Researcher: The target is a bacterial acylphosphatase: MSRVKLRIRGRVQGVGFRHFARLEAEKYGLVGHTKNRIDGSVEIEVQGDKTSIQSFIGAMHIGPGYAEVGSVEITEIEENPYEKTFRVIF

The starting binder is a nanobody: DVQLVESGGGSVQAGGSLRLSCAASGKKKNNFMWGWFRQAPGKEREGVAAGLRLGGPPYYADSVKGRFTVSLDNAENTVYLQMNSLKPEDTALYYCAADDPQKDEGVWTFRYGYWGQGTQVTVSS

Folding the sequences together gives this model.
């Protein structure tokens, strides 16, 4: 079990990215959240099985159909053992 | 410098198969990010598959999942895209992309810094 924080830059807001992230996280049984940042990036925290997190990271490099991902920054962060869902924060 | 060369494109009828290759040359690192992308005439480029070299199973776009499979040859620094059950809507110029991840102060940064020239796939009905 591990937790990572992603910061995704490019043409990534207003393209359904956070909804895409939630659907992908639910596919892999991952928990966490995603939100848009004021600088135009999408921020994601995601926690679960390491193999599932790697597949999720691959999906975030592609994004939904209208997204254009320029870069993905990834940081390992402390787990939250009480978190049970993946949420979109507005 | 890294150079990426795609090959294996061509014309097939619907239901057919093709295998694309993406060979990387130059300095190699074992954990780069790779991706397959495609662009049809008059459409925006879309991602097809992506992953870390030493990560878990690849991500596949829903439009190709179950039909396309990626494999890696680490010794030859080559990524393959096996395309089965091809449809006319798969017609596109296919690109591979790669980058070496950078780690600075505990942060890994991935970006697609290297792109191939593309290989054309044409699927007729």
């Amino acid at each position: 079990m591990s937790r990572v924080k992603l910061r995704i830059r490019g043409r990534v807001q207003g393209v359904g990215f956070r909804h895409f992230a939630r659907l992908e996280a639910e596919k892999y049984g991952l928990v966490g959240h995603t939100k848009n940042r004021i600088d135009g990036s999408v921020e994601i925290e995601v926690q679960g099985d390491k193999t599932s997190i790697q597949s999720f990271i691959g999906a975030m490099h592609i994004g939904p159909g209208y997204a254009e991902v320029g870069s993905v920054e990834i940081t390992e962060i402390e787990e939250n053992p009480y978190e049970k869902t993946f949420r979109v924060i507005f | 410098d890294v150079q990426l060369v795609e090959s294996g494109g061509g014309s097939v009828q619907a239901g057919g198969s093709l295998r694309l290759s993406c060979a990387a040359s130059g300095k190699k690192k074992n954990n780069f990010m790779w991706g397959w992308f495609r662009q049809a005439p008059g459409k925006e480029r879309e991602g097809v598959a992506a992953g870390l070299r030493l990560g878990g199973p690849p991500y596949y776009a829903d439009s190709v999942k179950g039909r396309f499979t990626v494999s890696l040859d680490n010794a030859e620094n080559t990524v393959y895209l096996q395309m089965n059950s091809l449809k006319p809507e798969d017609t596109a110029l296919y690109y591979c992309a790669a980058d070496d991840p950078q780690k600075d102060e505990g942060v890994w940064t991935f970006r697609y810094g290297y792109w191939g020239q593309g290989t054309q796939v044409t699927v007729s009905s």

How does it sit?

Modeller: These structures and binding effects are computed, so they may be mistaken. Numbering runs sequentially along each chain, with no antibody scheme. The binder's CDR3 lies along a target strand, where Trp108 and Phe110 pair backbone to backbone with the target's Ile74 and Val72. Binder residues Met33, Phe110 and Tyr112 gather around the target's His61, while CDR2 covers the helical face. Framework residues Glu44 and Arg45 form salt bridges with the target's Arg11 and Glu68.

Researcher: Is this binder improved by V107I?

Modeller: The prediction says so. In CDR3, Val107 rests against the target's Glu73, and the longer isoleucine also reaches Thr75. That extra coverage of the strand may explain the gain, despite the loss of the binder's Arg45 salt bridge. This becomes the reference, the best design so far, on which the next round builds.

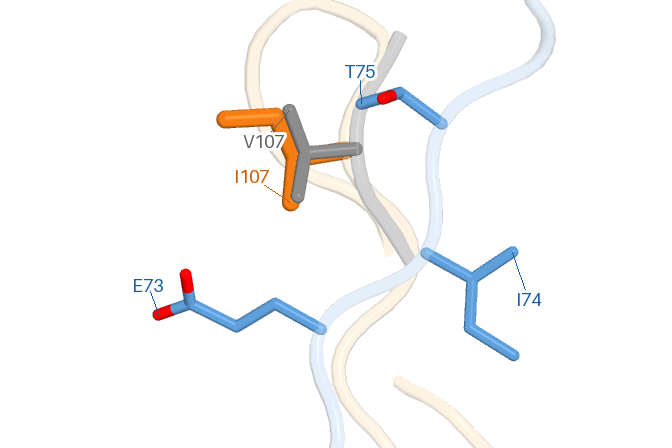
V107I beside target residues Glu73, Ile74 and Thr75, with the old side chain gray, the new one orange and the target's residues blue. Only one of the repeated predictions is pictured each time, with dashes for its possible hydrogen bonds; the discussion ignores those that don't recur across predictions.

Researcher: How would you tag L52Y: better, worse or tie?

Modeller: Worse, as modelled. Leucine and tyrosine at this CDR2 position both touch Gln54 and Ile57 on the target helix, and the variant even adds a hydrogen bond from the binder's Gly56 backbone to Gln54. The contacts don't explain the decline. Leu52 stays.

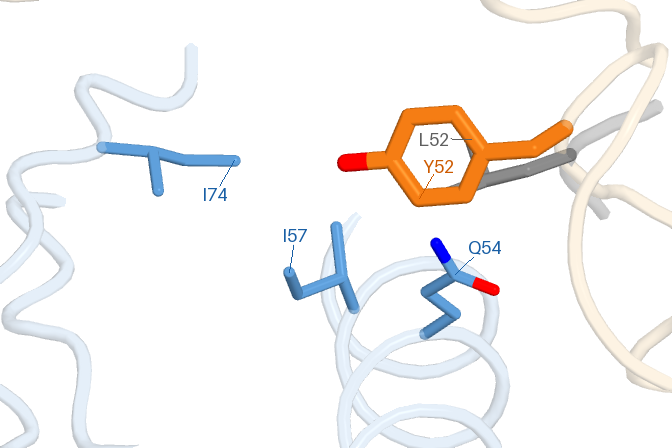
L52Y with the target's Gln54, Ile57 and Ile74.

Researcher: Is binding enhanced by A50F?

Modeller: No, it is predicted to be greatly diminished. Ala50 in CDR2 sits against the target's Ile62, and with phenylalanine there is no reliable placement of the binder. The space probably suits a methyl group and cannot hold a ring.

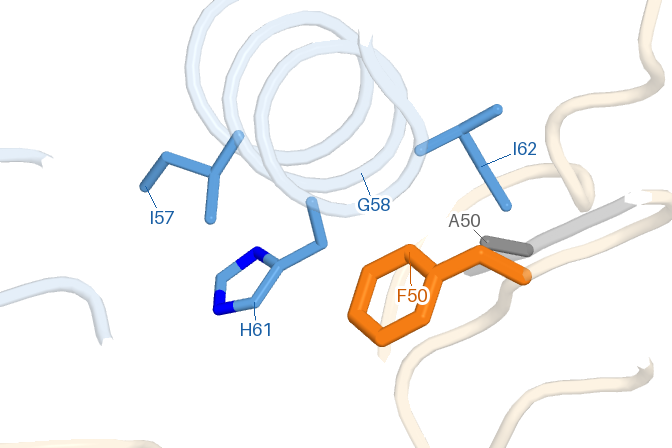
A50F with the target's Ile57, Gly58, His61 and Ile62.

Researcher: After Y112R, how well does it bind?

Modeller: Far less well, by prediction. The CDR3 tyrosine lies against the target's His61, whereas the arginine variant finds no convincing fit. A flexible, charged chain may be a poor replacement for an aromatic face there.

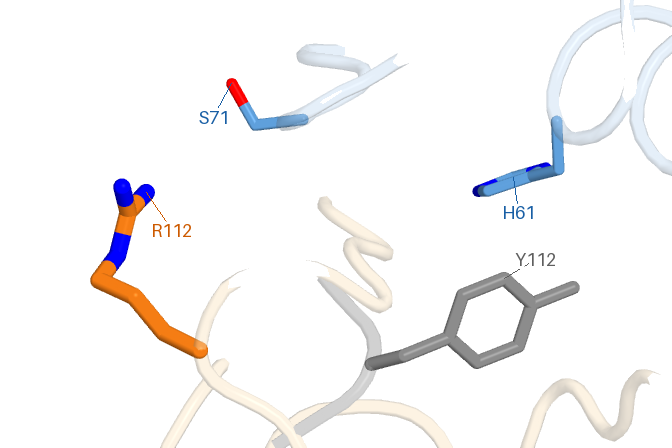
Y112R laid onto the earlier design's pose, with the target's His61 and Ser71.

Researcher: Is L52G/F110R likely to be harmful?

Modeller: Yes, it is expected to be very harmful. Glycine gives up the leucine's contacts with the target's Gln54 and Ile57. In CDR3, Arg110 keeps the backbone pairing with Val72 and the contact with Ile74, but trades ring packing on His61 for a backbone hydrogen bond. Lost nonpolar surface at either site could be responsible.

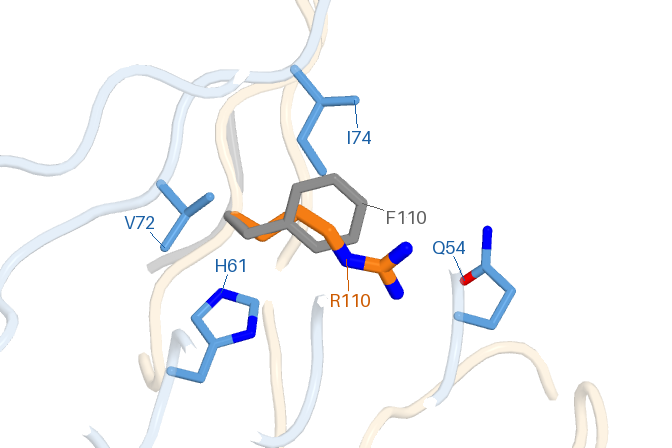
F110R with the target's Gln54, His61, Val72 and Ile74.

Researcher: Does G56L/I107Y improve the binder?

Modeller: It appears not; predicted binding worsens sharply, with no dependable pose. Gly56 in CDR2 only grazes the target's Thr51, Gln54 and Ser55, while Ile107 covers Glu73 and Thr75. Both substitutions add bulk, and I can't separate their effects. The reference still carries only V107I.

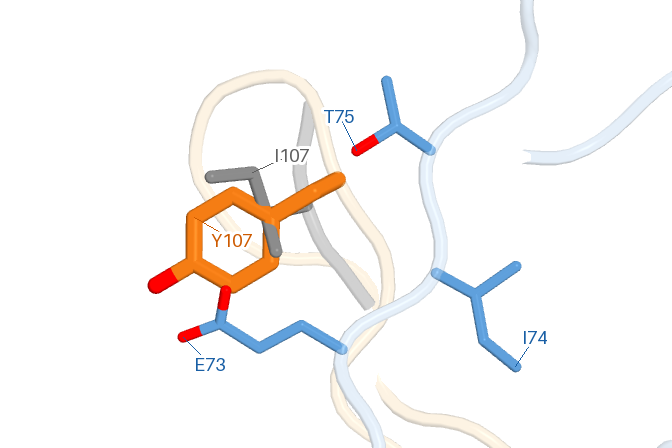
I107Y with the target's Glu73, Ile74 and Thr75.

Researcher: Better, worse or tie for F110L/Y112W?

Modeller: Better, in the model. Leu110 preserves the pairing with the target's Val72 and the packing on Ile74, but loses the phenylalanine's contact with His61. Trp112 still lies against His61 and adds a hydrogen bond to its backbone. The smaller residue may make room for the larger, though neither can be credited alone. Both enter the reference.

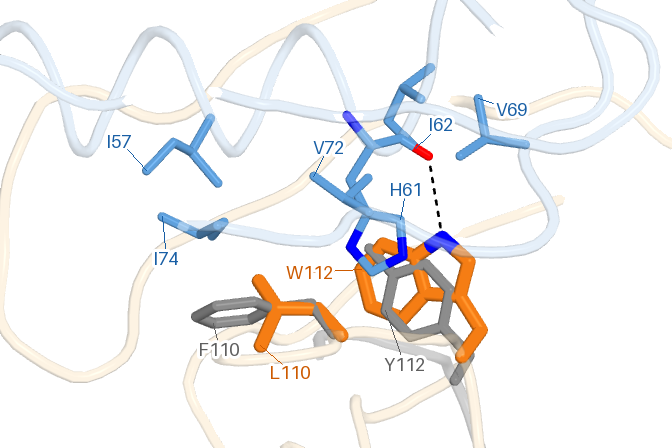
F110L/Y112W with the target's Ile57, His61, Ile62, Val69, Val72 and Ile74.

Researcher: Does W108I enhance binding?

Modeller: Yes, the prediction is enhanced binding. Tryptophan holds the target's Ile74 only through the backbone, while isoleucine keeps that bond and packs against Ile74 too. Its branched side chain also suits a strand, which may help. Elsewhere, the binder's Asp99 gains contact with His61 and Trp112 with Ile62, while CDR2 loses contacts with Ser55 and Glu24. Ile108 is carried forward.

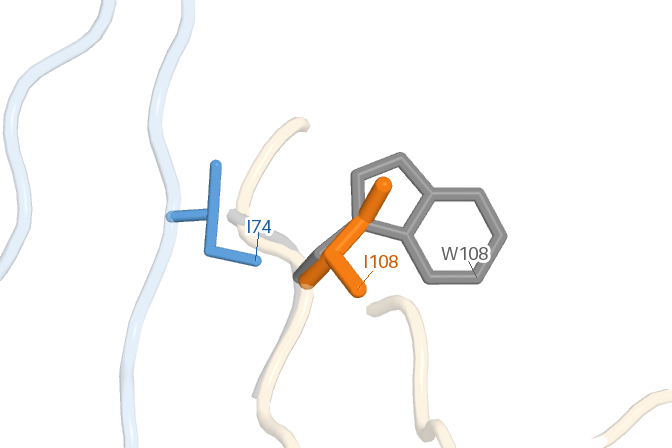
W108I with the target's Ile74.

Researcher: How well does it bind after L110I?

Modeller: Much less well, the model suggests. Isoleucine retains the leucine's contacts with the target's Val72 and Ile74 and adds His61, so local contacts don't explain it. However, the binder's Phe32 leaves Gln54 and Ile57, and Asp99 leaves His61. Branching nearer the backbone might shift how the binder sits. Leu110 stays.

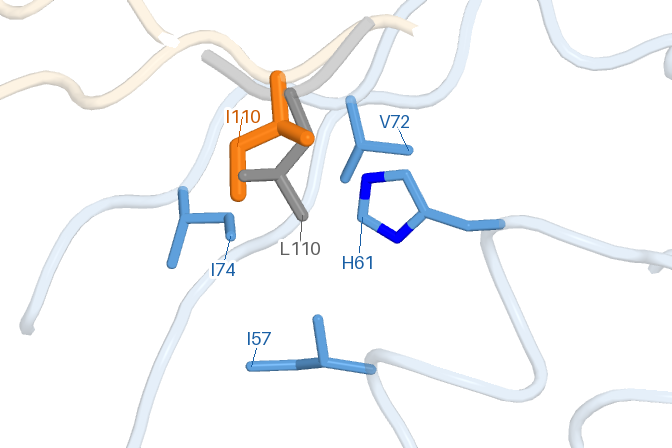
L110I with the target's Ile57, His61, Val72 and Ile74.

Researcher: Is Y59K likely to hurt?

Modeller: Yes, severely, according to the prediction. Tyr59 in CDR2 covers a hydrophobic patch formed by the target's Phe20, Ala59 and Ile62. With lysine, the binder has no trustworthy pose, plausibly because a thin, charged chain cannot cover that patch as a ring does.

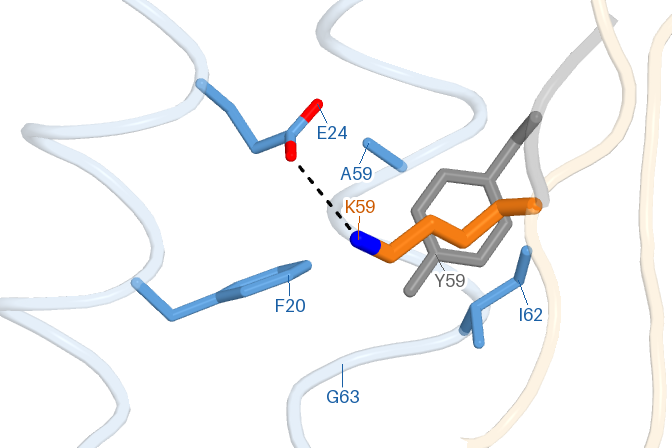
Y59K with the target's Phe20, Glu24, Ala59, Ile62 and Gly63.

Researcher: Is the binder improved by I108Y/T109Y?

Modeller: Apparently not; modelled binding is far worse. In the reference, Ile108 pairs with and packs against the target's Ile74, and Thr109 touches Glu73. The variant cannot be placed with confidence. Adjacent rings may disturb the strand pairing, but either could be the cause.

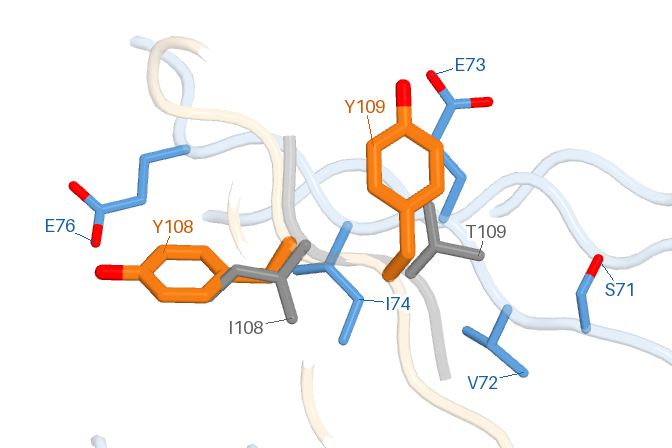
I108Y/T109Y with the target's Ser71, Val72, Glu73, Ile74 and Glu76.

Researcher: Which tag does L52S get?

Modeller: Worse is the prediction. Leu52 now rests on the target's Gln54 and Ser55, whereas serine only brushes Gln54. The binder's Phe32 and Met33 also lose helix contacts, although CDR2 gains some elsewhere. With tyrosine also faring worse, a medium-sized nonpolar side chain seems to fit here.

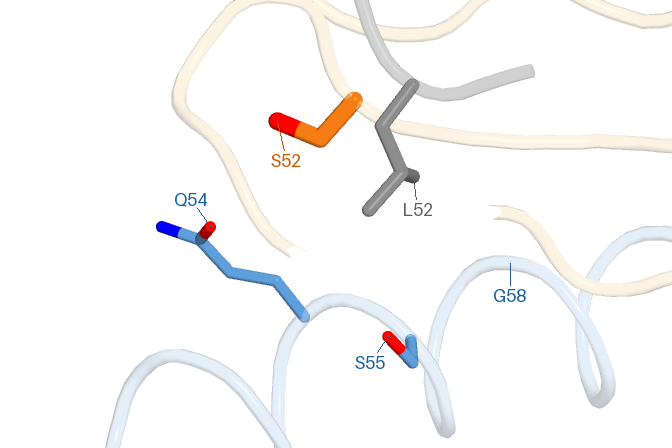
L52S with the target's Gln54, Ser55 and Gly58.

Researcher: Is binding enhanced by F32R?

Modeller: No, computed binding falls steeply. Phe32 in CDR1 lies against the target's Gln54 and Ile57, while arginine finds no lasting partner. The binder's Met33, Asp99 and Ile108 lose contacts too, suggesting that the ring helps seat the wider interface. The reference is unchanged.

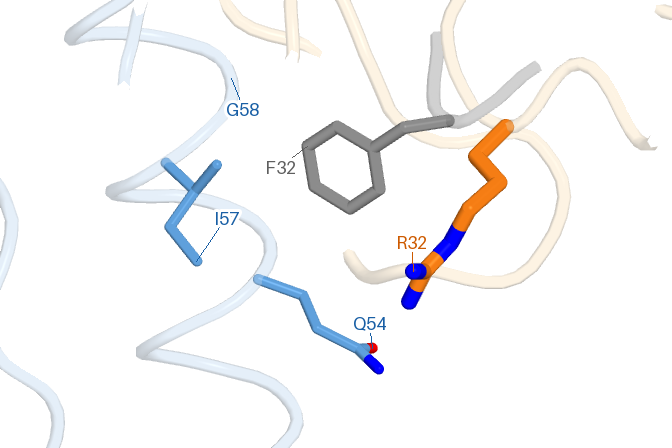
F32R with the target's Gln54, Ile57 and Gly58.

Researcher: After P57R/P101R, how well does it bind?

Modeller: Probably better than before, by prediction. In CDR2, Pro57 scarcely reaches the target's Ser55, whereas Arg57 makes a backbone hydrogen bond to it and lays its long side chain against Tyr28. Position 101 in CDR3 has no steady target contact either way. The contacts point to Arg57, but removing either proline could alter its loop, so the credit stays with the pair. Both join the reference.

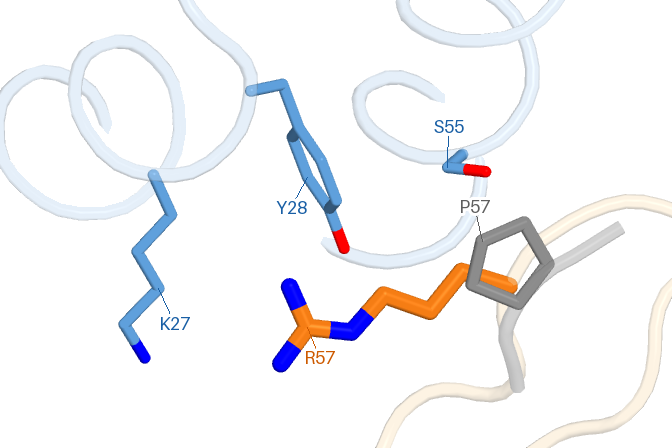
P57R with the target's Lys27, Tyr28 and Ser55.

Researcher: On this reference, is Y59K likely to be harmful?

Modeller: Yes, the predicted harm is again large. Tyr59 still covers the target's Phe20, Ala59 and Ile62, and lysine again leaves the pose uncertain. The new arginines don't appear to compensate for losing the ring.

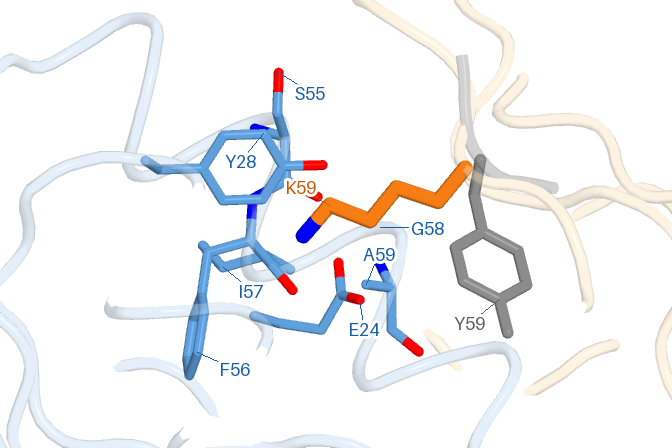
Y59K laid onto the earlier design's pose, with the target's Glu24, Tyr28 and Ser55 through Ala59.

Researcher: Does T109K improve the binder?

Modeller: It appears not; predicted binding is about the same. Thr109 now only skims the target's Ser71, Val72 and Glu73. Lysine lies against Ser71 and Glu73 but forms no salt bridge, so the added contact may be worth little. The reference keeps threonine.

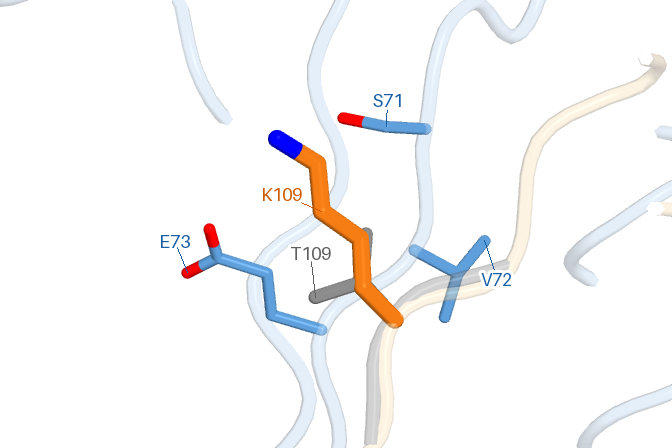
T109K with the target's Ser71, Val72 and Glu73.

Researcher: How do you tag L110T?

Modeller: Worse, as computed. Leu110 here packs against the target's His61 and Ile74. Threonine keeps the backbone pairing and adds hydrogen bonds to His61 and Val72, but loses Ile74, and the binder's Met33 slips off Gly58 and Ile62. The polar bonds seem not to repay the lost packing. Like isoleucine, threonine also branches close to the backbone, which may suit this site poorly.

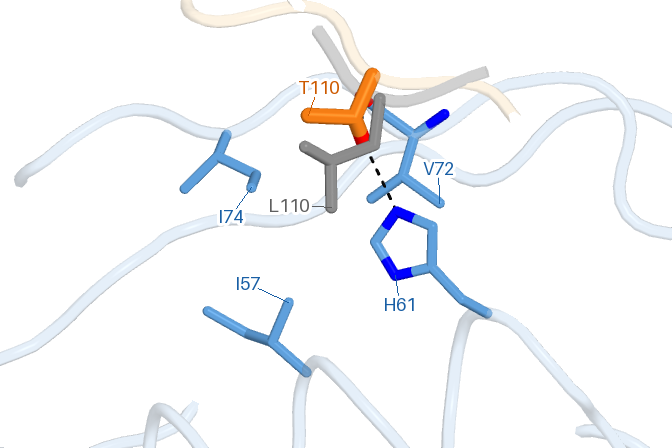
L110T with the target's Ile57, His61, Val72 and Ile74.

Researcher: Does Y59R enhance binding?

Modeller: No, it is expected to diminish it greatly. The tyrosine's packing on the target's Phe20, Ala59 and Ile62 gives way to no credible pose at all. As with lysine, a positive charge seems ill suited to this nonpolar patch.

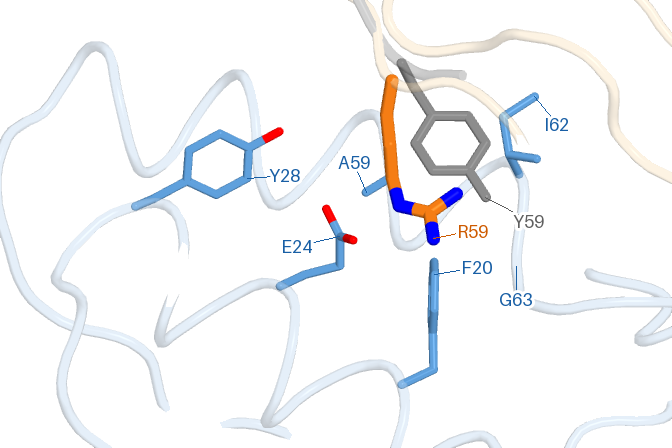
Y59R laid onto the earlier design's pose, with the target's Phe20, Glu24, Tyr28, Ala59, Ile62 and Gly63.

Researcher: Which design is best overall?

Modeller: The one carrying P57R/P101R/V107I/W108I/F110L/Y112W. It is predicted to bind far better than the start, with a confidently modelled interface.

Its sequence is: DVQLVESGGGSVQAGGSLRLSCAASGKKKNNFMWGWFRQAPGKEREGVAAGLRLGGRPYYADSVKGRFTVSLDNAENTVYLQMNSLKPEDTALYYCAADDRQKDEGIITLRWGYWGQGTQVTVSS

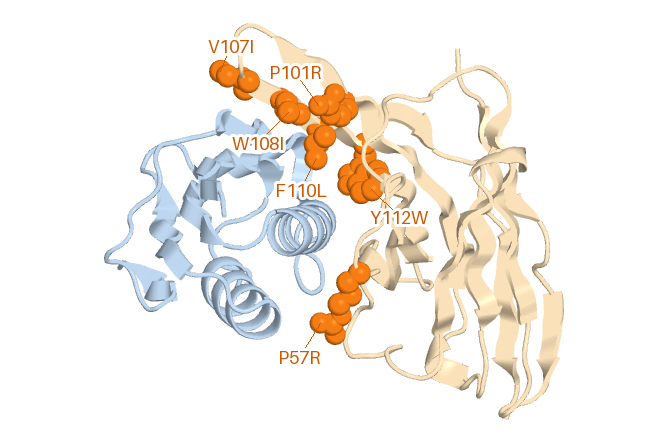
The whole final complex, with the target pale blue, the binder pale orange and the side chains that differ from the start as orange spheres.

Researcher: What does this target want from a binder?

Modeller: The predictions favor a CDR3 that pairs with the target's backbone at Val72 and Ile74, with isoleucine at binder positions 107 and 108. They favor Leu110 together with Trp112, whose ring packs on the target's His61 and Ile62 and hydrogen-bonds to His61.

On the helical face, they favor aromatic binder residues at 32 and 59, a small one at 50 and leucine at 52. Arg57, against the target's Tyr28, is favored in company with Arg101. The framework salt bridges to the target's Arg11 and Glu68 are present in the final design, though no round tests them directly.

The predictions argue against positive side chains at binder positions 32, 59 and 112, a bulky ring at 50, tyrosine or serine at 52, and isoleucine or threonine at 110. Lysine at 109 is tolerated without benefit. Throughout, well-fitted nonpolar packing around the paired backbone seems to matter more than simply adding contacts.